Q: The target is large ribosomal subunit protein uL23.

Target sequence: MSIIIRPIVTEKVTKESEVLNRFGFVVDKKANKVQIKKAVEAAYGVTIVSVNTMNVRPDRSTKYTKSGLISGKTNAIKKAIVQVQEGETIDFYNNI

Starting minibinder: GRRELIEEATDEVLFFILLIYDDDNWVLEDVIFEEDKEKGEIEITLYYRNRKTNKRVEAEVYLVKVGGEYKIDEQFLYPEEDN

A: Every structure and outcome here is computed, and none is measured.

Q: What happens with I20V in the binder's first helix and E43D in its second strand?

A: Computed binding drops sharply. Binder Ile20 rests against target Val56 and Lys79, while binder Glu43 has no lasting contact. The edited design cannot be placed reliably on the target, so the cause is unclear. The starting design remains the current lead.

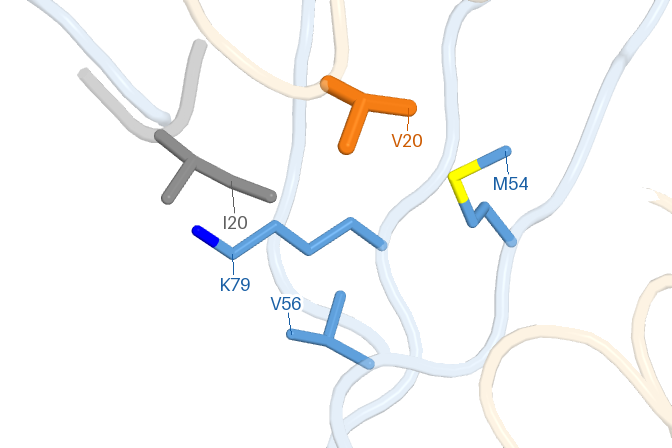
I20V overlaid on the earlier pose, with the old side chain gray, the new one orange, and target Met54, Val56 and Lys79 blue. The close-ups each come from a single predicted structure, whose polar contacts are dashed; the discussion ignores those that don't recur across predictions.

Q: And E81I, in a binder loop?

A: It comes out far behind in the prediction. Binder Glu81 has no steady partner and the new pose is uncertain, so contacts do not explain the loss.

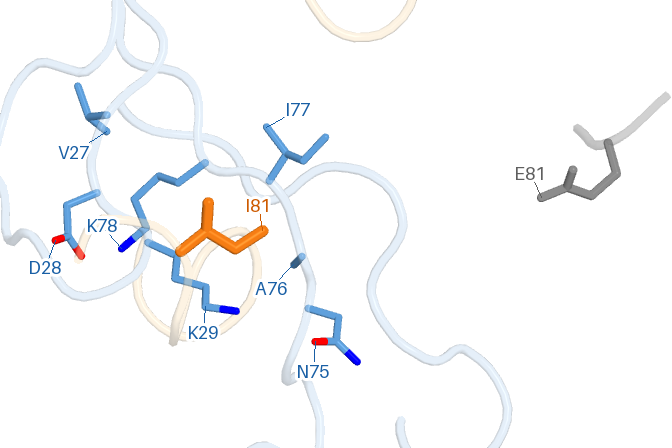
E81I overlaid on the earlier pose, with target Asp28, Lys29 and Ile77.

Q: What about Q75A and Y78F, in the fourth strand?

A: The modelled interaction gets weaker. Binder Ala75 still pairs with the target backbone, but lacks glutamine's hydrogen bond to target Thr53 and its contact with Met54. Either ring at binder position 78 touches target Arg60. The pose also shifts, and neither edit can be blamed alone.

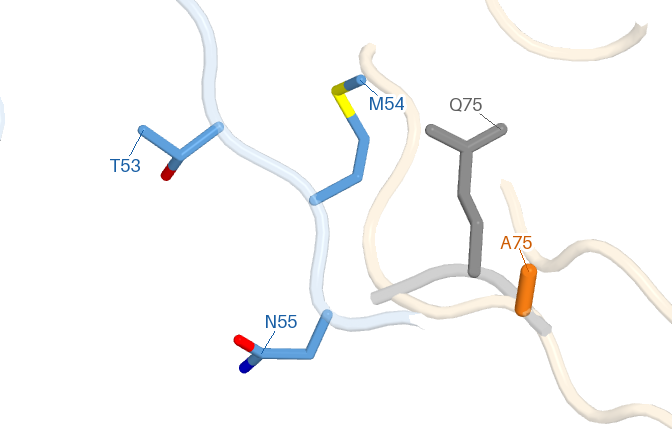
Q75A beside target Thr53, Met54 and Asn55.

Q: How do the helix edits L19T and I20T fare?

A: Computed binding goes up, making this the current lead. Binder Thr19 keeps leucine's contacts with target Ile8 and Val13 but loses Gly24 and Ile81, and binder Thr20 gives up target Val56. Both threonines hydrogen-bond to target Lys79, which may outweigh the lost packing.

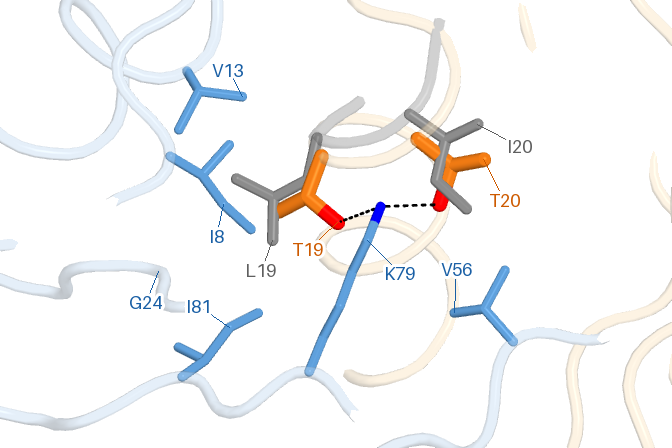
L19T and I20T among target Ile8, Val13, Gly24, Val56, Lys79 and Ile81.

Q: What if T19L puts the leucine back?

A: The modelled interaction gets stronger, and this becomes the current lead. Binder Leu19 trades the bonds to target Lys79 for renewed contact with Gly24 and Ile81, suggesting that filling this nonpolar patch matters more. Only I20T now differs from the start, so it earns the credit for the earlier gain.

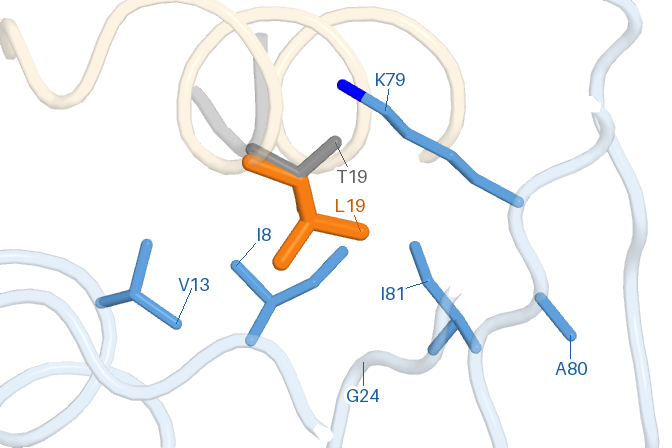
T19L with target Ile8, Val13, Gly24 and Ile81.

Q: What comes of E12I in the helix with Q75M in the fourth strand?

A: The pair comes out ahead in the prediction and is carried forward. Binder Ile12 loses glutamate's hydrogen bond to target Asn52 but lies against both Asn52 and Ile81. Binder Met75 gives up the bond to target Thr53 and touches Asn52 as well as Met54. Broader nonpolar packing may help, as may a new salt bridge from binder Asp11 to target Arg22.

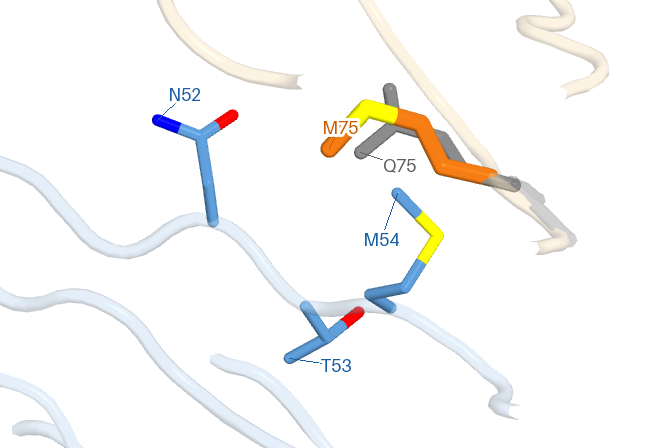
Q75M next to target Asn52, Thr53 and Met54.

Q: How does L18Y in the helix compare?

A: Computed binding falls steeply. Binder Leu18 touches target Lys12, Val13 and Glu16, whereas tyrosine loses Val13. Its larger, rigid ring probably fits this spot poorly.

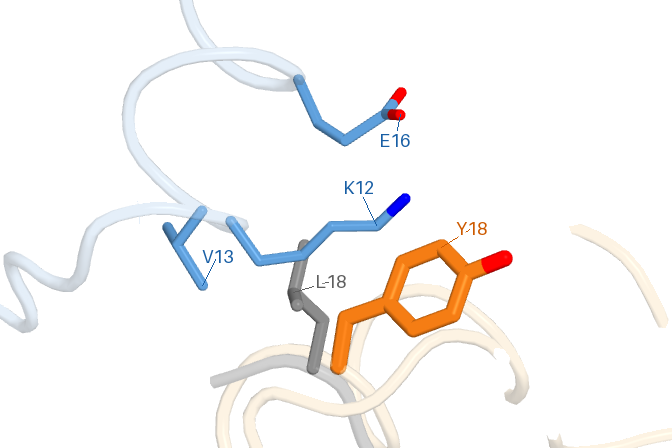
L18Y with target Lys12, Val13 and Glu16.

Q: And D11S, in the same helix?

A: The prediction is essentially unchanged, and the current lead keeps Asp11. A hydrogen bond replaces the salt bridge to target Arg22, so a neutral polar partner seems sufficient.

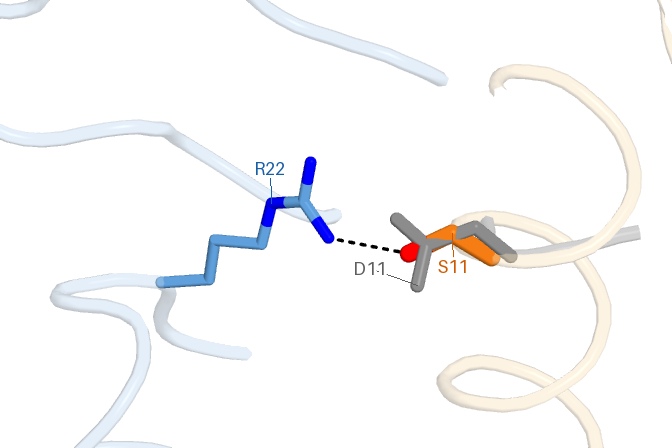
D11S beside target Arg22.

Q: What do L19M in the helix and M75V in the fourth strand do?

A: They weaken the modelled interaction. Binder Met19 keeps leucine's partners and adds target Lys79, while the shorter binder Val75 loses target Asn52. Binder Ile12 and Val13 also lose touch with target Ile81 and Met54, respectively. Looser packing may be responsible, though the edits cannot be separated.

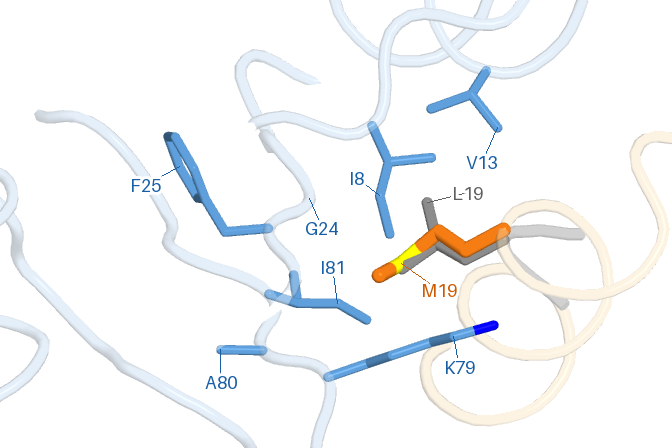
L19M among target Ile8, Val13, Gly24, Lys79 and Ile81.

Q: What about I12N with M75Q?

A: Computed binding goes down. Binder Asn12 touches target Asn52 but no longer Ile81, and binder Gln75 regains the bond to target Thr53 while losing Asn52. The salt bridge to target Arg22 also goes. Together, these polar residues seem to cover the target's strands less well.

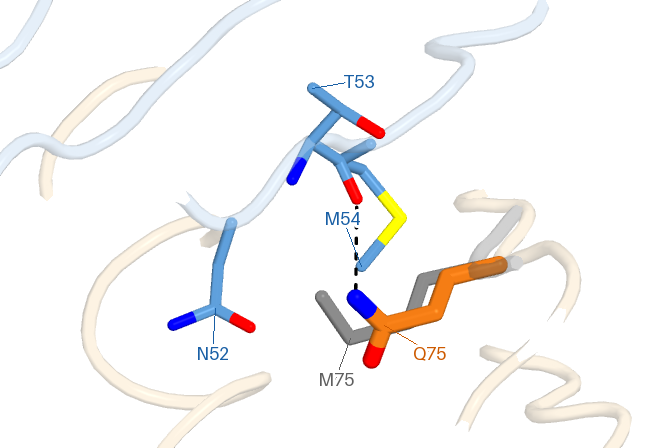
M75Q with target Asn52, Thr53 and Met54.

Q: And T20I, together with F76D in the fourth strand?

A: This design falls behind in the prediction. Binder Ile20 exchanges the hydrogen bond to target Lys79 for packing against it and Val56. Binder Asp76 replaces ring contacts with a hydrogen bond to target Asn55 and a salt bridge to Arg57. Undoing the helpful threonine could explain the loss, leaving the effect of F76D unknown.

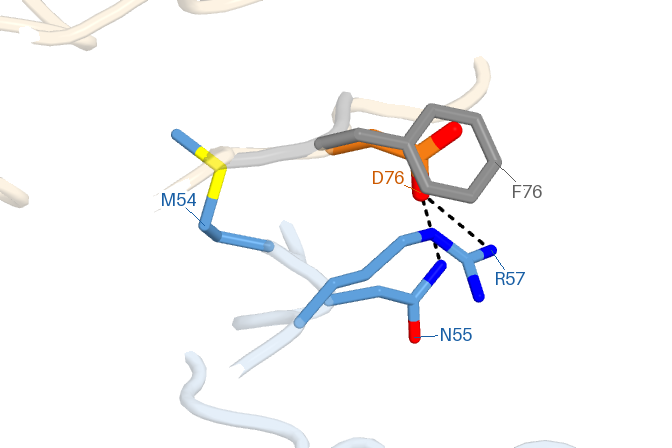
F76D alongside target Met54, Asn55 and Arg57.

Q: What does L19H do?

A: The modelled interaction gets much weaker. Binder His19 touches the same target residues as leucine, Ile8, Val13, Gly24 and Ile81, and its backbone bonds to target Lys79. A likely cost is burying a polar ring against a nonpolar surface.

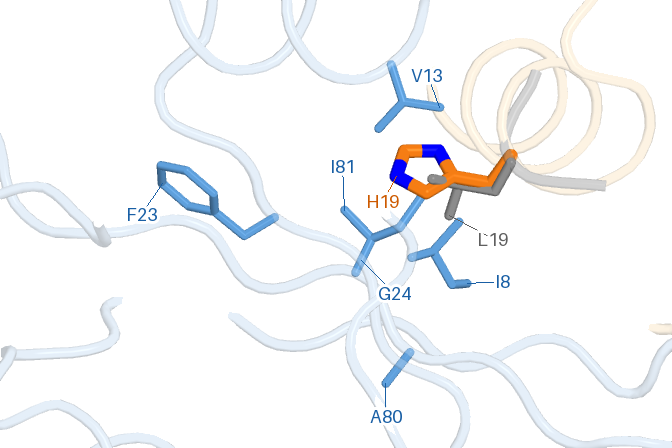
L19H among target Ile8, Val13, Gly24 and Ile81.

Q: How does F16G, in the helix, turn out?

A: Computed binding rises, and this is now the current lead. Binder Phe16 spans target Asn52 to Met54 and Lys79 to Ile81, whereas glycine only grazes Met54 and Ile81. Elsewhere, binder Phe15 reaches target Phe23, and binder Asp73 and Glu74 gain hydrogen bonds to target Lys33 and Thr53, respectively. Removing the bulky ring may let the helix and strand settle better against the target.

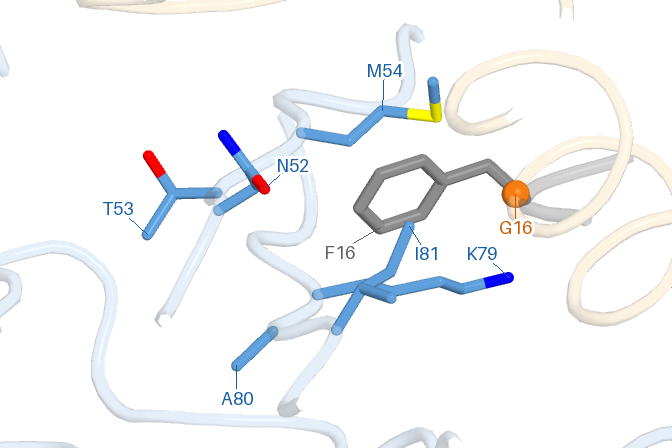
F16G facing target Asn52 to Met54 and Lys79 to Ile81.

Q: What about E74D and M75Q, neighbours in the fourth strand?

A: In the prediction, they come out behind. Binder Asp74 keeps the bonds to target Thr53 and Asn55. Binder Gln75 reaches the target's Thr53 backbone through its side chain, replacing methionine's backbone pairing there, and binder Tyr78 loses its contact with target Lys63 and its bond to Tyr64. The strand may be seated less well.

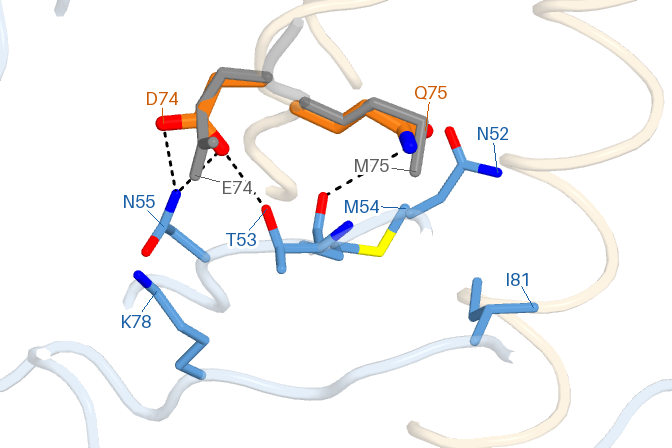
M75Q and E74D with target Asn52, Thr53, Met54 and Asn55.

Q: And restoring the starting residues with I12E and T20I?

A: Computed binding goes down a long way. Binder Glu12 adds a hydrogen bond to target Asn52 and a salt bridge to Arg22, but binder Asp11 loses its own bridge to that arginine. Binder Ile20 touches target Val56 instead of bonding to Lys79. The new salt bridge may simply displace the old, offering little to offset losing the threonine.

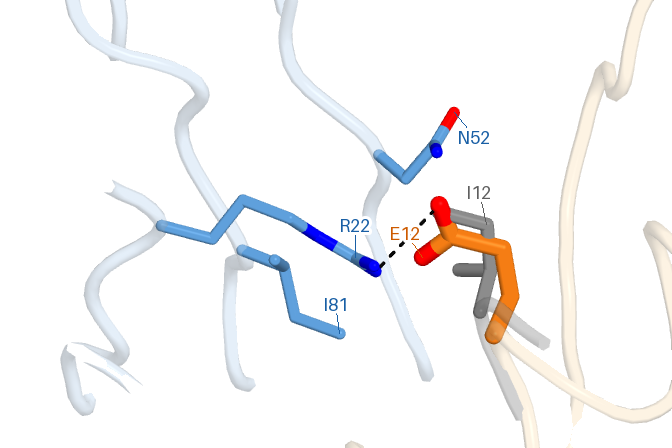
I12E near target Arg22, Asn52 and Ile81.

Q: What follows from F15E in the helix and D22T in the loop after it?

A: The result is a far weaker modelled interaction. Binder Phe15 lies across target Glu16, Leu20, Arg22, Phe23 and Ile81. Glutamate keeps only the Arg22 and Ile81 packing and brings its negative charge near target Glu16. Binder Thr22 still touches target Thr10 but loses aspartate's hydrogen bond. Repulsion and lost packing are plausible causes, though either edit could contribute.

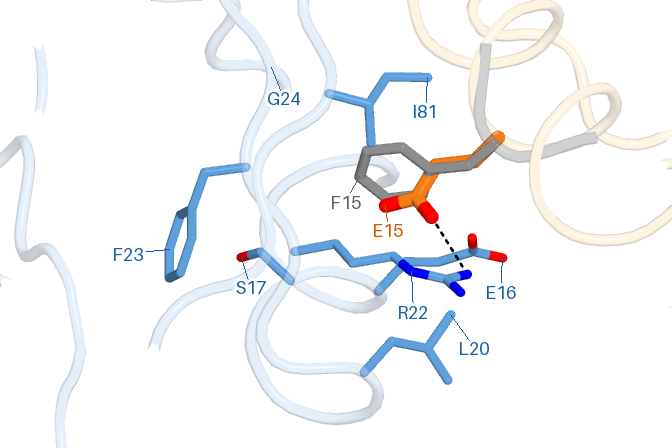
F15E among target Glu16, Leu20, Arg22, Phe23 and Ile81.

Q: How about I12Q, with E58Q in the third strand?

A: Computed binding stays about level, so the current lead stands. Binder Gln12 hydrogen-bonds to target Asn52 where isoleucine leans on it, and binder Gln58 loses the salt bridge to target Lys63. Either both changes matter little or they cancel.

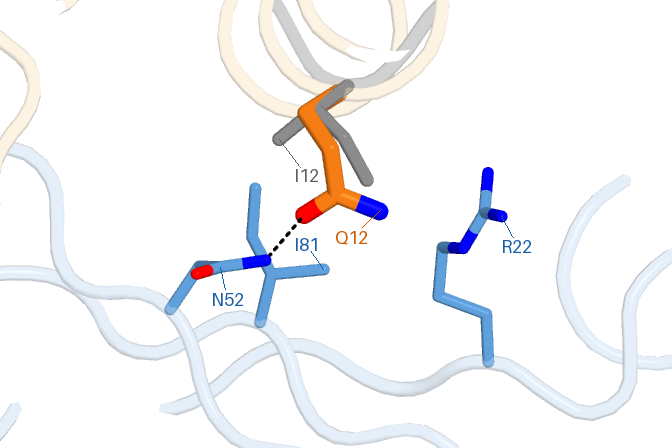
I12Q with target Arg22, Asn52 and Ile81.

Q: And L77Y, in the fourth strand?

A: It lands far behind in the prediction. Like leucine, binder Tyr77 touches target Met54 and Val56 and pairs with the backbone of Asn55 and Arg57, so its own contacts do not explain the drop. Binder Val13 loses target Met54, however, and binder Glu74 loses its bonds to target Thr53 and Asn55. The larger ring may disturb the surrounding fit.

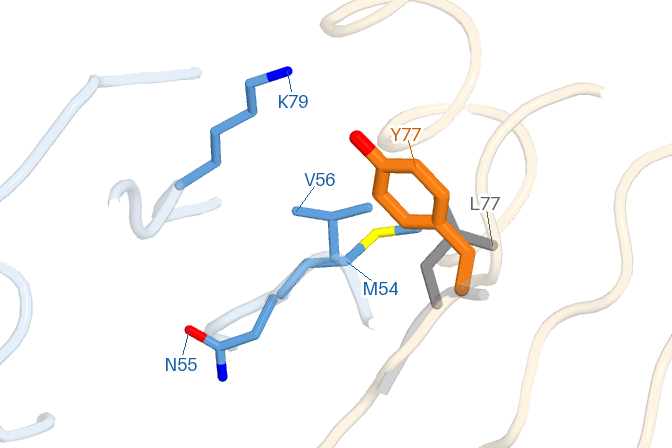
L77Y beside target Met54, Asn55, Val56 and Lys79.

Q: Which design is best overall?

A: The one carrying E12I, F16G, I20T and Q75M, which comes out far ahead of the start in the prediction.

Its sequence: GRRELIEEATDIVLFGILLTYDDDNWVLEDVIFEEDKEKGEIEITLYYRNRKTNKRVEAEVYLVKVGGEYKIDEMFLYPEEDN

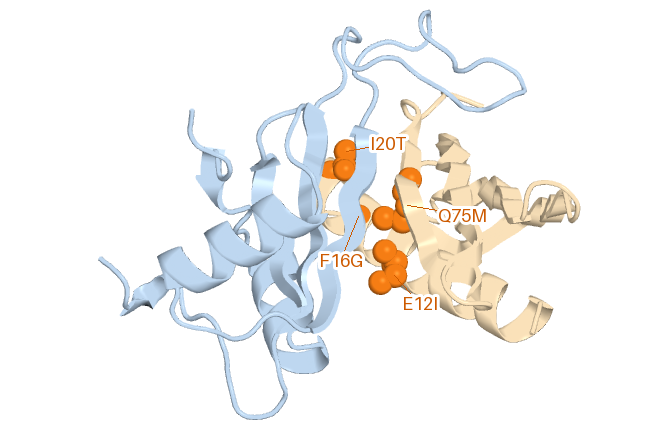
The whole final complex, with the target pale blue, the binder pale orange and side chains that differ from the start as orange spheres.

Q: What does this target want from a binder?

A: The predictions favor a strand that pairs with the target backbone at Thr53, Asn55 and Arg57, with binder Met75 and Leu77 covering target Met54. Beside it, they favor a helix with nonpolar side chains of the right size: binder Leu18 against target Val13, binder Leu19 between target Ile8, Val13 and Ile81, and probably an aromatic ring at binder position 15.

On that helix, glycine does better than phenylalanine at 16, and threonine, able to bond to target Lys79, does better than isoleucine at 20. Binder position 11 accepts aspartate or serine opposite target Arg22, while binder position 12 suits isoleucine and may tolerate glutamine.

The predictions argue against tyrosine at binder positions 18 and 77, polar residues at 19, and probably negative charge near target Glu16. An added hydrogen bond or salt bridge is no guarantee of stronger predicted binding when the surrounding fit suffers.